# Substitutions in a nanobody designed against ribosomal protein bS6

The target is small ribosomal subunit protein bS6 from *Candidatus* Acidulodesulfobacterales.

Target sequence: MTKGGILKNNIFSDINHNFPRKYETVIIINPDLDDSQYNQFIEKIKGIIVKENAEIISISDWGLRKLSYEIKKISKGRYVVIHFLAKSNVVAELERNLRNIEDCLRYQTVLFTNDLESSKEEAVNV

Starting nanobody, numbered sequentially along the chain: QVQLVESGGGLVQAGGSLRLSCAASGITVSKVDMGWYRQAPGKERELVAGIYANIDHTYYADSVKGRFTISRDNAKNTVYLQMNSLKPEDTAVYYCAAYEDGPDLKEYWGQGTQVTVSS

In silico complex, binder last:
């Protein structure tokens, strides 16, 4: 069991040394925004990412989609997926801003890792 | 035991070229993100270039864009930094780093190789 207790904080703290990592943020946006409001929302998000010296890889507009859990009358949201390179502190700043934007219904950021089925197959077992 | 060993540094005149190598063992370069850093005397270590596993994406600091190229040779388990049009301000110790995937974000460093660019 190699969880942080034995290896101390050398594994869990300052492990980044400012190396930009790949992140994916999925944002669910108020479906009722008009085009102008939507563009302003997107430019605000871009601005936050760039201001923190991060690099946007792609922004994908997935359009209106039903929310995966229709527990209530949560009907649809506009999905945007942003891939970006960033240092560890940028995610916190981005999510702080997203949390305070009323038209942002939901957000989730994950490390866009290399542990994918395709990468394992492509790496060829040695 | 993960080990990164840099080589290829040396003295070169301004405008010249060098190719740095980072030979890895104990880790597979195609499965991890890797970077080249440099540290000039009295300055903080700075990221120069990065190469990302599973995506043909590379990162370059503005100061080296168009002059430096990071690449990877999976058969030799080695990452390279081709440095062209070198300037005196590129003088530094260059370090290779590798980053393990996952929530731990564990990192490994080489011992560094000196690059000196004379004017």

All structures here are predicted, and all outcomes are computed from their interfaces rather than measured.

## 1. Positions 52 and 105

The first mutant has phenylalanine in place of Tyr52 in the binder's CDR2 and glutamate in place of Leu105 in CDR3. Tyr52 lies against target Phe19, Pro20, Lys22 and Leu85 and hydrogen-bonds to the Pro20 backbone; Leu105 rests on target Arg21.

The calculation is indifferent, so the starting nanobody remains the working design. Phe52 loses both interactions with Pro20, while Glu105 touches target Ile15 and forms a salt bridge with Arg21. Gain and loss may cancel, or both may be small.

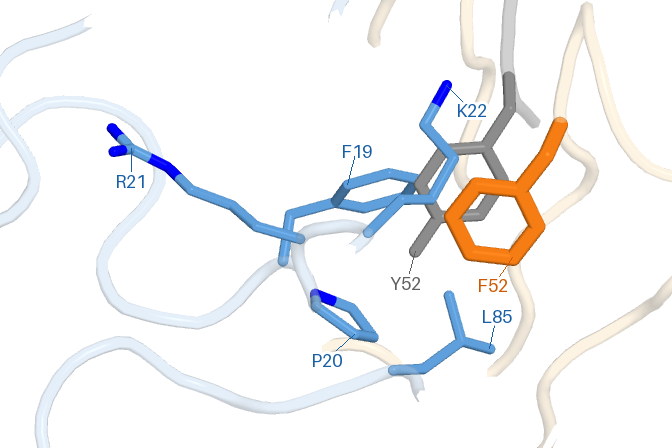
Phenylalanine (orange) in place of Tyr52 (gray), with target Phe19, Pro20, Lys22 and Leu85 (blue). Dashes in these pictures mark polar contacts in a single prediction; the text goes by what most predictions agree on, which may be fewer bonds.

## 2. Positions 55 and 105

The binder takes leucine in place of Ile55 in CDR2 and valine in place of Leu105. The old residues contact target Lys22 and Arg21, respectively.

The result is about even. Leu55 adds target Ile57, but the shorter Val105 only grazes Arg21, a possible trade-off. The binder shifts, and its Glu107 loses a hydrogen bond to target His17.

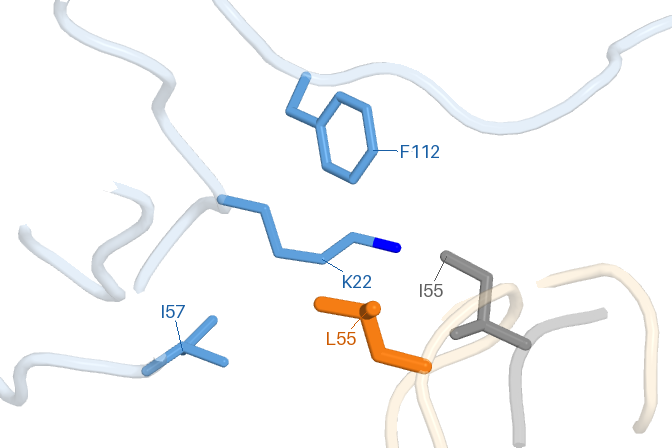
Leucine in place of Ile55, with target Lys22, Ile57 and Phe112.

## 3. Positions 104 and 105

CDR3 receives glutamate in place of Asp104, which brushes target Phe12, and glycine in place of Leu105, the neighbor of target Arg21.

Again the calculation has no preference. Neither new residue holds a lasting contact, and the binder moves, breaking the bond from its Glu107 to target His17. That bond and the leucine side chain both appear dispensable.

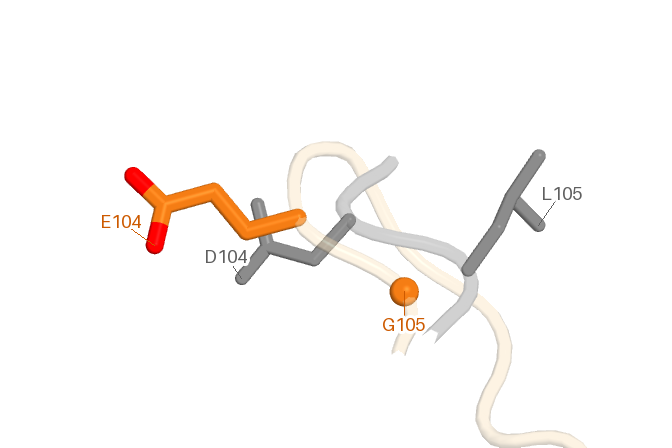
Glutamate in place of Asp104 and glycine in place of Leu105, with the old binder superposed on the new pose.

## 4. Positions 31, 52 and 54

This mutant combines leucine in place of Lys31 in CDR1 with arginine in place of Tyr52 and histidine in place of Asn54 in CDR2. Asn54 contacts target Asn114, which Lys31 scarcely reaches; Tyr52 covers the patch around target Pro20.

It is disfavored by the calculation, which finds no reliable placement for it. Arginine may sit poorly beside the positive target Lys22, although the three substitutions cannot be separated.

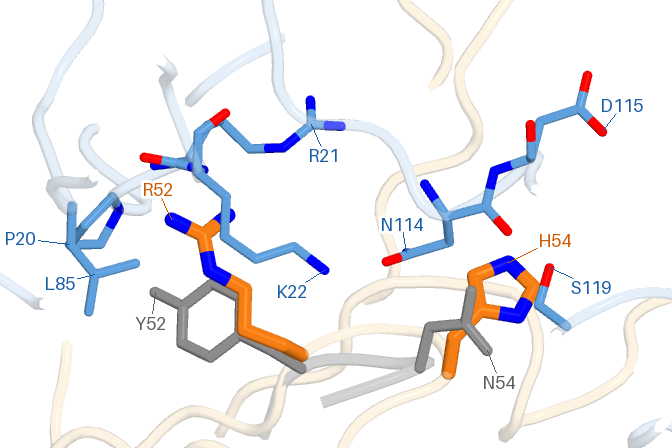
Arginine in place of Tyr52 and histidine in place of Asn54, overlaid on the earlier pose with target Pro20, Lys22 and Asn114.

## 5. Position 107

The sole substitution is serine in place of Glu107, the CDR3 residue that hydrogen-bonds to target His17.

The calculation favors it, and it becomes the working design. Ser107 only skims target Asn10, Ile11 and Phe12, but the binder resettles and its Gly102 backbone gains a hydrogen bond to target Arg21. A small, neutral side chain may let the loop sit better.

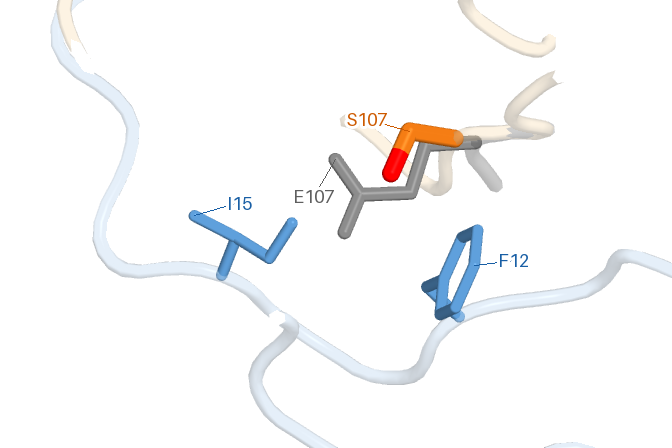
Serine in place of Glu107, with target Phe12 and Ile15 and the old binder superposed on the new pose.

## 6. Positions 55 and 102

Next come valine in place of Ile55, which touches target Lys22, and threonine in place of Gly102, whose backbone bonds to target Arg21.

The pair is favored and carried forward. Val55 meets target Lys22, Ile57 and Phe112, and Thr102 keeps the backbone bond. In the adjusted pose, binder Asn54 hydrogen-bonds to the target Thr113 backbone and binder Leu105 reaches target Phe19. Broader hydrophobic packing or a stiffer CDR3 could be responsible.

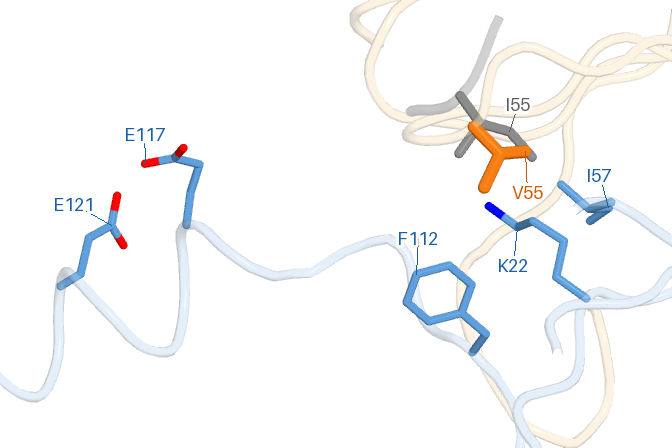
Valine in place of Ile55, with target Lys22, Ile57 and Phe112.

## 7. Positions 52 and 59

CDR2 takes alanine in place of Tyr52 and isoleucine in place of Tyr59. Both rings lie against target Pro20, and Tyr52 also spans target Phe19, Lys22 and Leu85.

This mutant is strongly disfavored and has no dependable pose. Aromatic rings stack well on proline, so removing both probably takes away important packing.

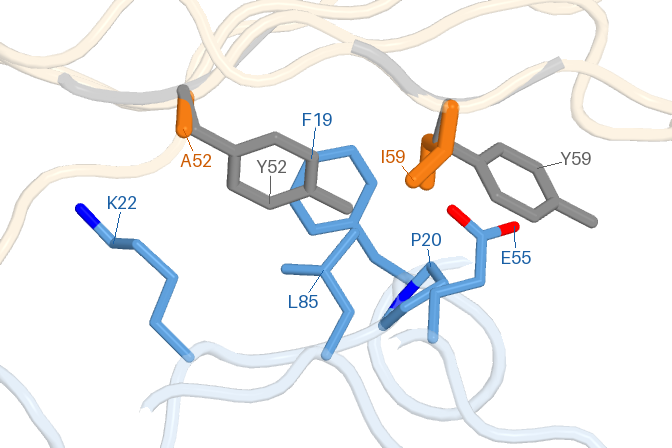
Alanine in place of Tyr52 and isoleucine in place of Tyr59, overlaid on the earlier pose with target Phe19, Pro20 and Leu85.

## 8. Positions 52 and 58

Here CDR2 has isoleucine in place of Tyr52, over target Pro20, and isoleucine in place of Thr58, which lightly touches target Glu55.

The calculation disfavors the pair by a wide margin and leaves its placement uncertain. A branched hydrocarbon may be a poor stand-in for a flat ring, though position 58 could contribute.

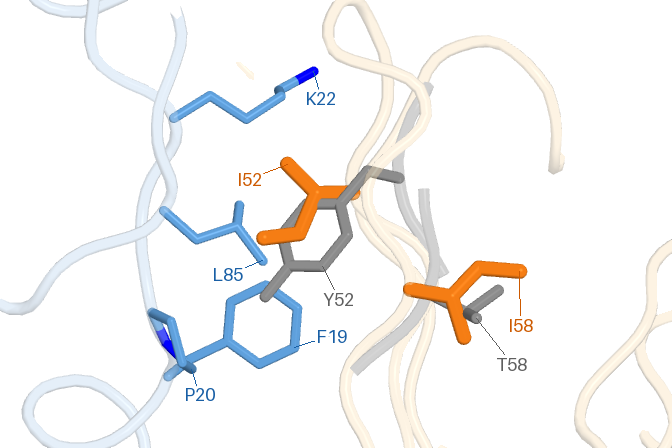
Isoleucine in place of both Tyr52 and Thr58, overlaid on the earlier pose with target Phe19, Pro20, Lys22 and Leu85.

## 9. Positions 50, 99 and 103

The substitutions are serine in place of Gly50 in CDR2 and, in CDR3, phenylalanine in place of Tyr99 and arginine in place of Pro103. Tyr99 rests on target Phe19, which Gly50 hardly reaches; the Pro103 backbone hydrogen-bonds to target Arg21.

Favored by the calculation, all three enter the working design. Ser50 meets Phe19, Phe99 contacts both Phe19 and target His17, and Arg103 retains the backbone bond. With a shift, binder Tyr59 reaches target Leu85 and binder Asp101 forms a salt bridge with target Lys22, while Asn54 loses its bond to target Thr113. Closer enclosure of Phe19 is a plausible reason, but no substitution is tested alone.

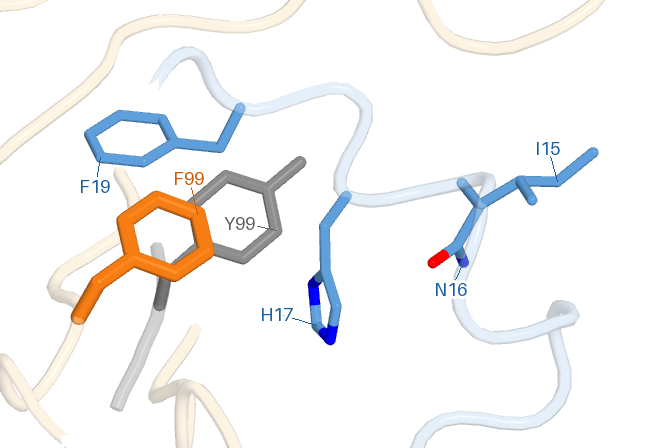
Phenylalanine in place of Tyr99, with target His17 and Phe19.

## 10. Positions 33 and 102

This mutant carries methionine in place of Asp33 in CDR1 and asparagine in place of Thr102. Asp33 touches target Phe19 and forms a salt bridge with target Lys22; Thr102 bonds through its backbone to target Arg21.

It is heavily disfavored, and no convincing complex emerges. Methionine cannot balance the lysine's charge, which may explain the result, although asparagine could also disturb CDR3.

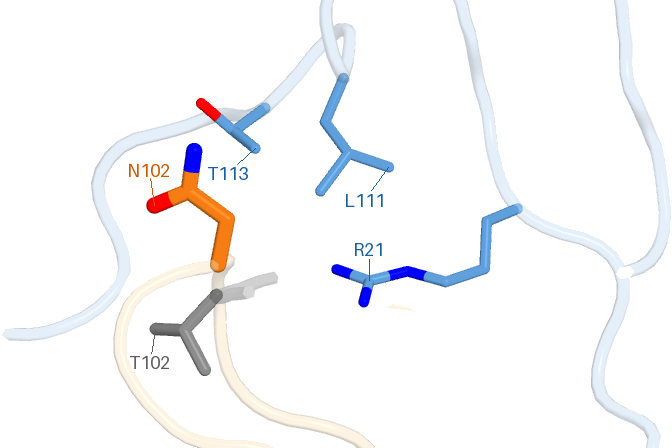
Asparagine in place of Thr102, overlaid on the earlier pose with target Arg21, Leu111 and Thr113.

## 11. Positions 53, 59 and 99

The binder receives isoleucine in place of Ala53 in CDR2, lysine in place of Tyr59 and valine in place of Phe99. The Ala53 backbone hydrogen-bonds to target Lys22, Tyr59 covers target Pro20 and Leu85, and Phe99 meets target His17 and Phe19.

The calculation disfavors the combination. Ile53 and Lys59 keep the old contacts, and Lys59 even adds a salt bridge to target Glu55. However, Val99 loses His17, as does binder Tyr37, which moves onto target Ile15 and Phe19. Uncovering His17 may outweigh the new charge pair.

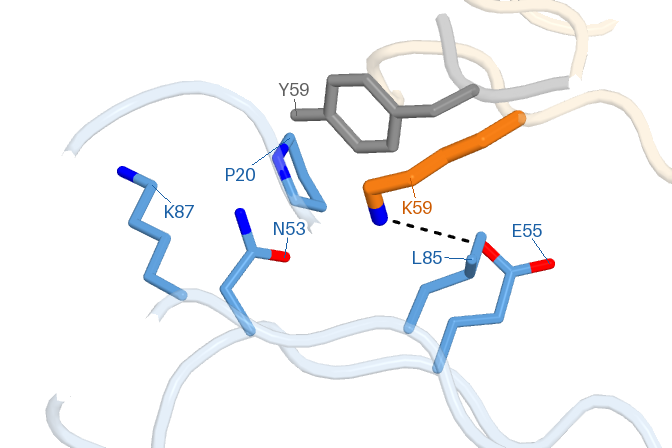
Lysine in place of Tyr59, with target Pro20, Glu55 and Leu85.

## 12. Positions 52 and 101

Aspartate in place of Tyr52, the ring over target Pro20, accompanies glutamine in place of Asp101 in CDR3. Asp101 pairs with target Lys22, contacts target Thr113 and Asn114, and hydrogen-bonds to the latter's backbone.

The mutant is strongly disfavored and cannot be placed reliably. Lost aromatic packing, a poorer fit near Asn114, or both may be the cause.

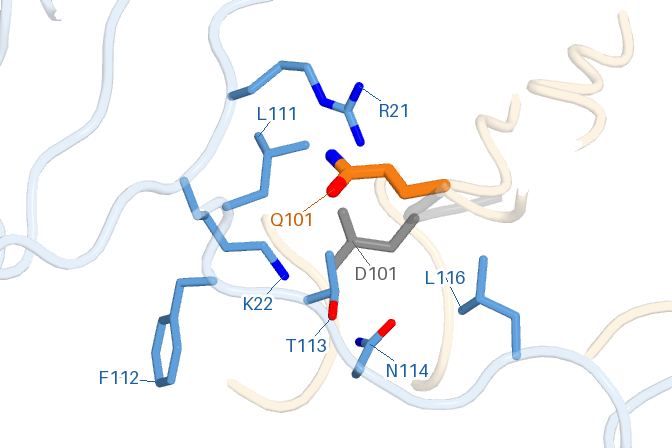
Glutamine in place of Asp101, overlaid on the earlier pose with target Lys22, Thr113 and Asn114.

## 13. Position 108

CDR3 has methionine in place of Tyr108, which makes no persistent contact with the target.

This is neither favored nor disfavored, and tyrosine stays. Methionine likewise finds no steady partner. The binder shifts and its Asp101 loses the salt bridge to target Lys22, suggesting that this particular bridge is not essential.

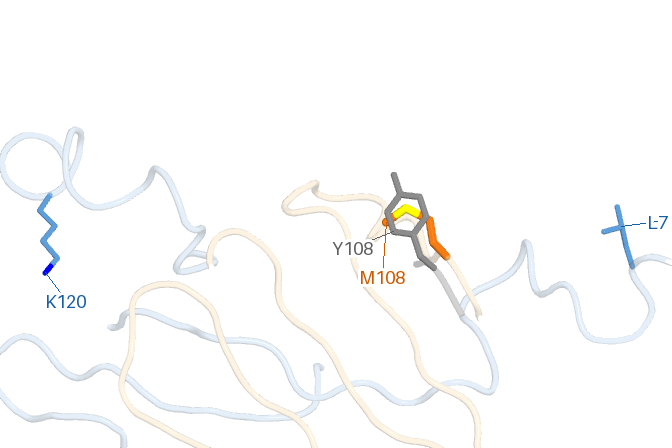
Methionine in place of Tyr108, with target Leu7 and Lys120.

## 14. Positions 33 and 101

The binder now carries tryptophan in place of Asp33 and serine in place of Asp101. Both aspartates pair with target Lys22, and they touch target Phe19 and Asn114, respectively.

The calculation sharply disfavors this mutant and yields no trustworthy pose. Lys22 loses both acidic partners, and the bulky tryptophan may also crowd Phe19.

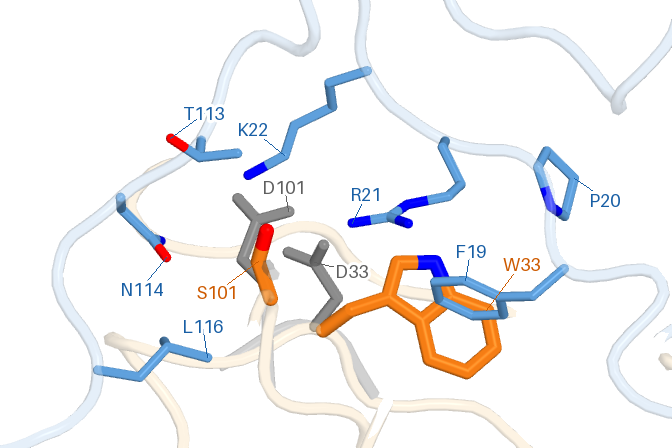
Tryptophan in place of Asp33 and serine in place of Asp101, overlaid on the earlier pose with target Phe19, Lys22 and Asn114.

## 15. Positions 26 and 52

This mutant has arginine in place of Gly26, a CDR1 residue without a regular target contact, and arginine in place of Tyr52, which spans target Phe19, Pro20, Lys22 and Leu85.

It is greatly disfavored, with no clear binding arrangement. As in mutant 4, trading the ring for a positive charge near Lys22 is the likelier cause, though losing glycine could distort CDR1.

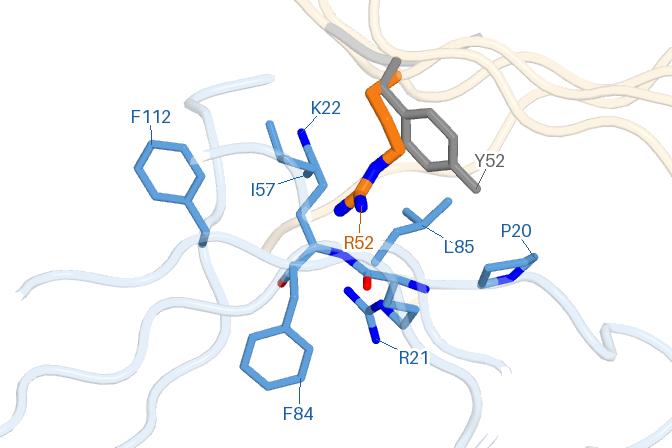
Arginine in place of Tyr52, overlaid on the earlier pose with target Pro20, Lys22 and Leu85.

## 16. Positions 53 and 105

Threonine in place of Ala53 is paired with histidine in place of Leu105. Ala53 bonds through its backbone to target Lys22, and Leu105 lies against target Phe19 and Arg21.

The calculation favors the mutant, making it the working design. Both new residues keep the same partners, while in the shifted binder Tyr37 gains target Phe19 and Asn54 draws away from target Asn114. These contacts do not clearly explain the improvement.

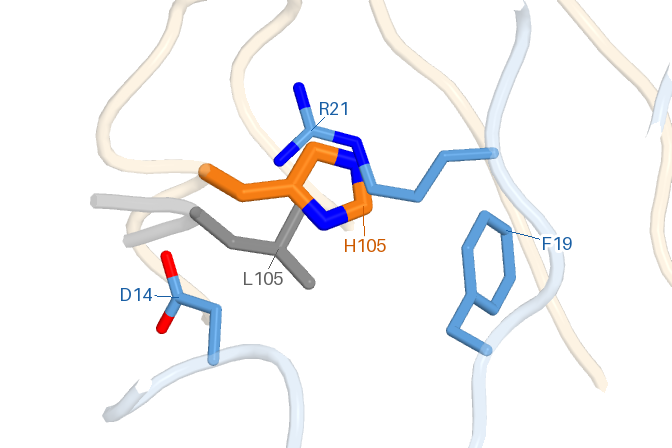
Histidine in place of Leu105, with target Phe19 and Arg21 and the old binder superposed on the new pose.

## 17. Positions 54 and 59

CDR2 takes leucine in place of Asn54, now only grazing target Lys22 and Asn114, and glutamine in place of Tyr59, which covers target Pro20 and Leu85.

The pair is strongly disfavored, and its pose is uncertain. Every mutant lacking Tyr59 fares worse, suggesting that the ring matters, although each carries other substitutions.

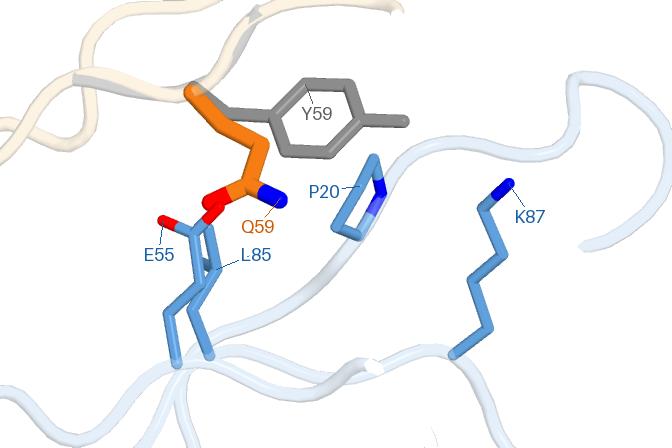
Glutamine in place of Tyr59, overlaid on the earlier pose with target Pro20, Glu55 and Leu85.

## What the predictions favor

Mutant 16 is the best overall, favored by a large margin over the start. It carries Ser50, Thr53, Val55, Phe99, Thr102, Arg103, His105 and Ser107.

Final sequence: QVQLVESGGGLVQAGGSLRLSCAASGITVSKVDMGWYRQAPGKERELVASIYTNVDHTYYADSVKGRFTISRDNAKNTVYLQMNSLKPEDTAVYYCAAFEDTRDHKSYWGQGTQVTVSS

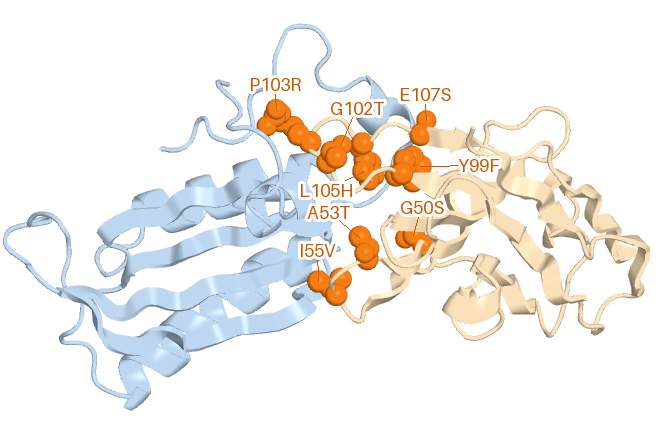
The final complex, with the target pale blue, the binder pale orange and side chains that differ from the start as orange spheres.

The predictions favor a binder that surrounds target His17, Phe19 and Pro20 with mostly aromatic and hydrophobic side chains: framework Tyr37, Leu47 and Trp109, and loop residues Tyr52, Tyr59 and Phe99. Position 52 appears to need a ring, since only the mutant with phenylalanine there is tolerated. Binder Val55 extends the packing to target Ile57 and Phe112.

They also favor acidic residues at binder positions 33 and 101, facing target Lys22, and a CDR3 backbone that hydrogen-bonds to target Arg21 and Asn114. Serine is preferred to glutamate at 107, while 105 accepts varied side chains.

The substitutions to avoid, all inferred from combined mutants, are those that remove the rings at 52 or 59, uncover target His17, or put a larger, uncharged residue in place of binder Asp33.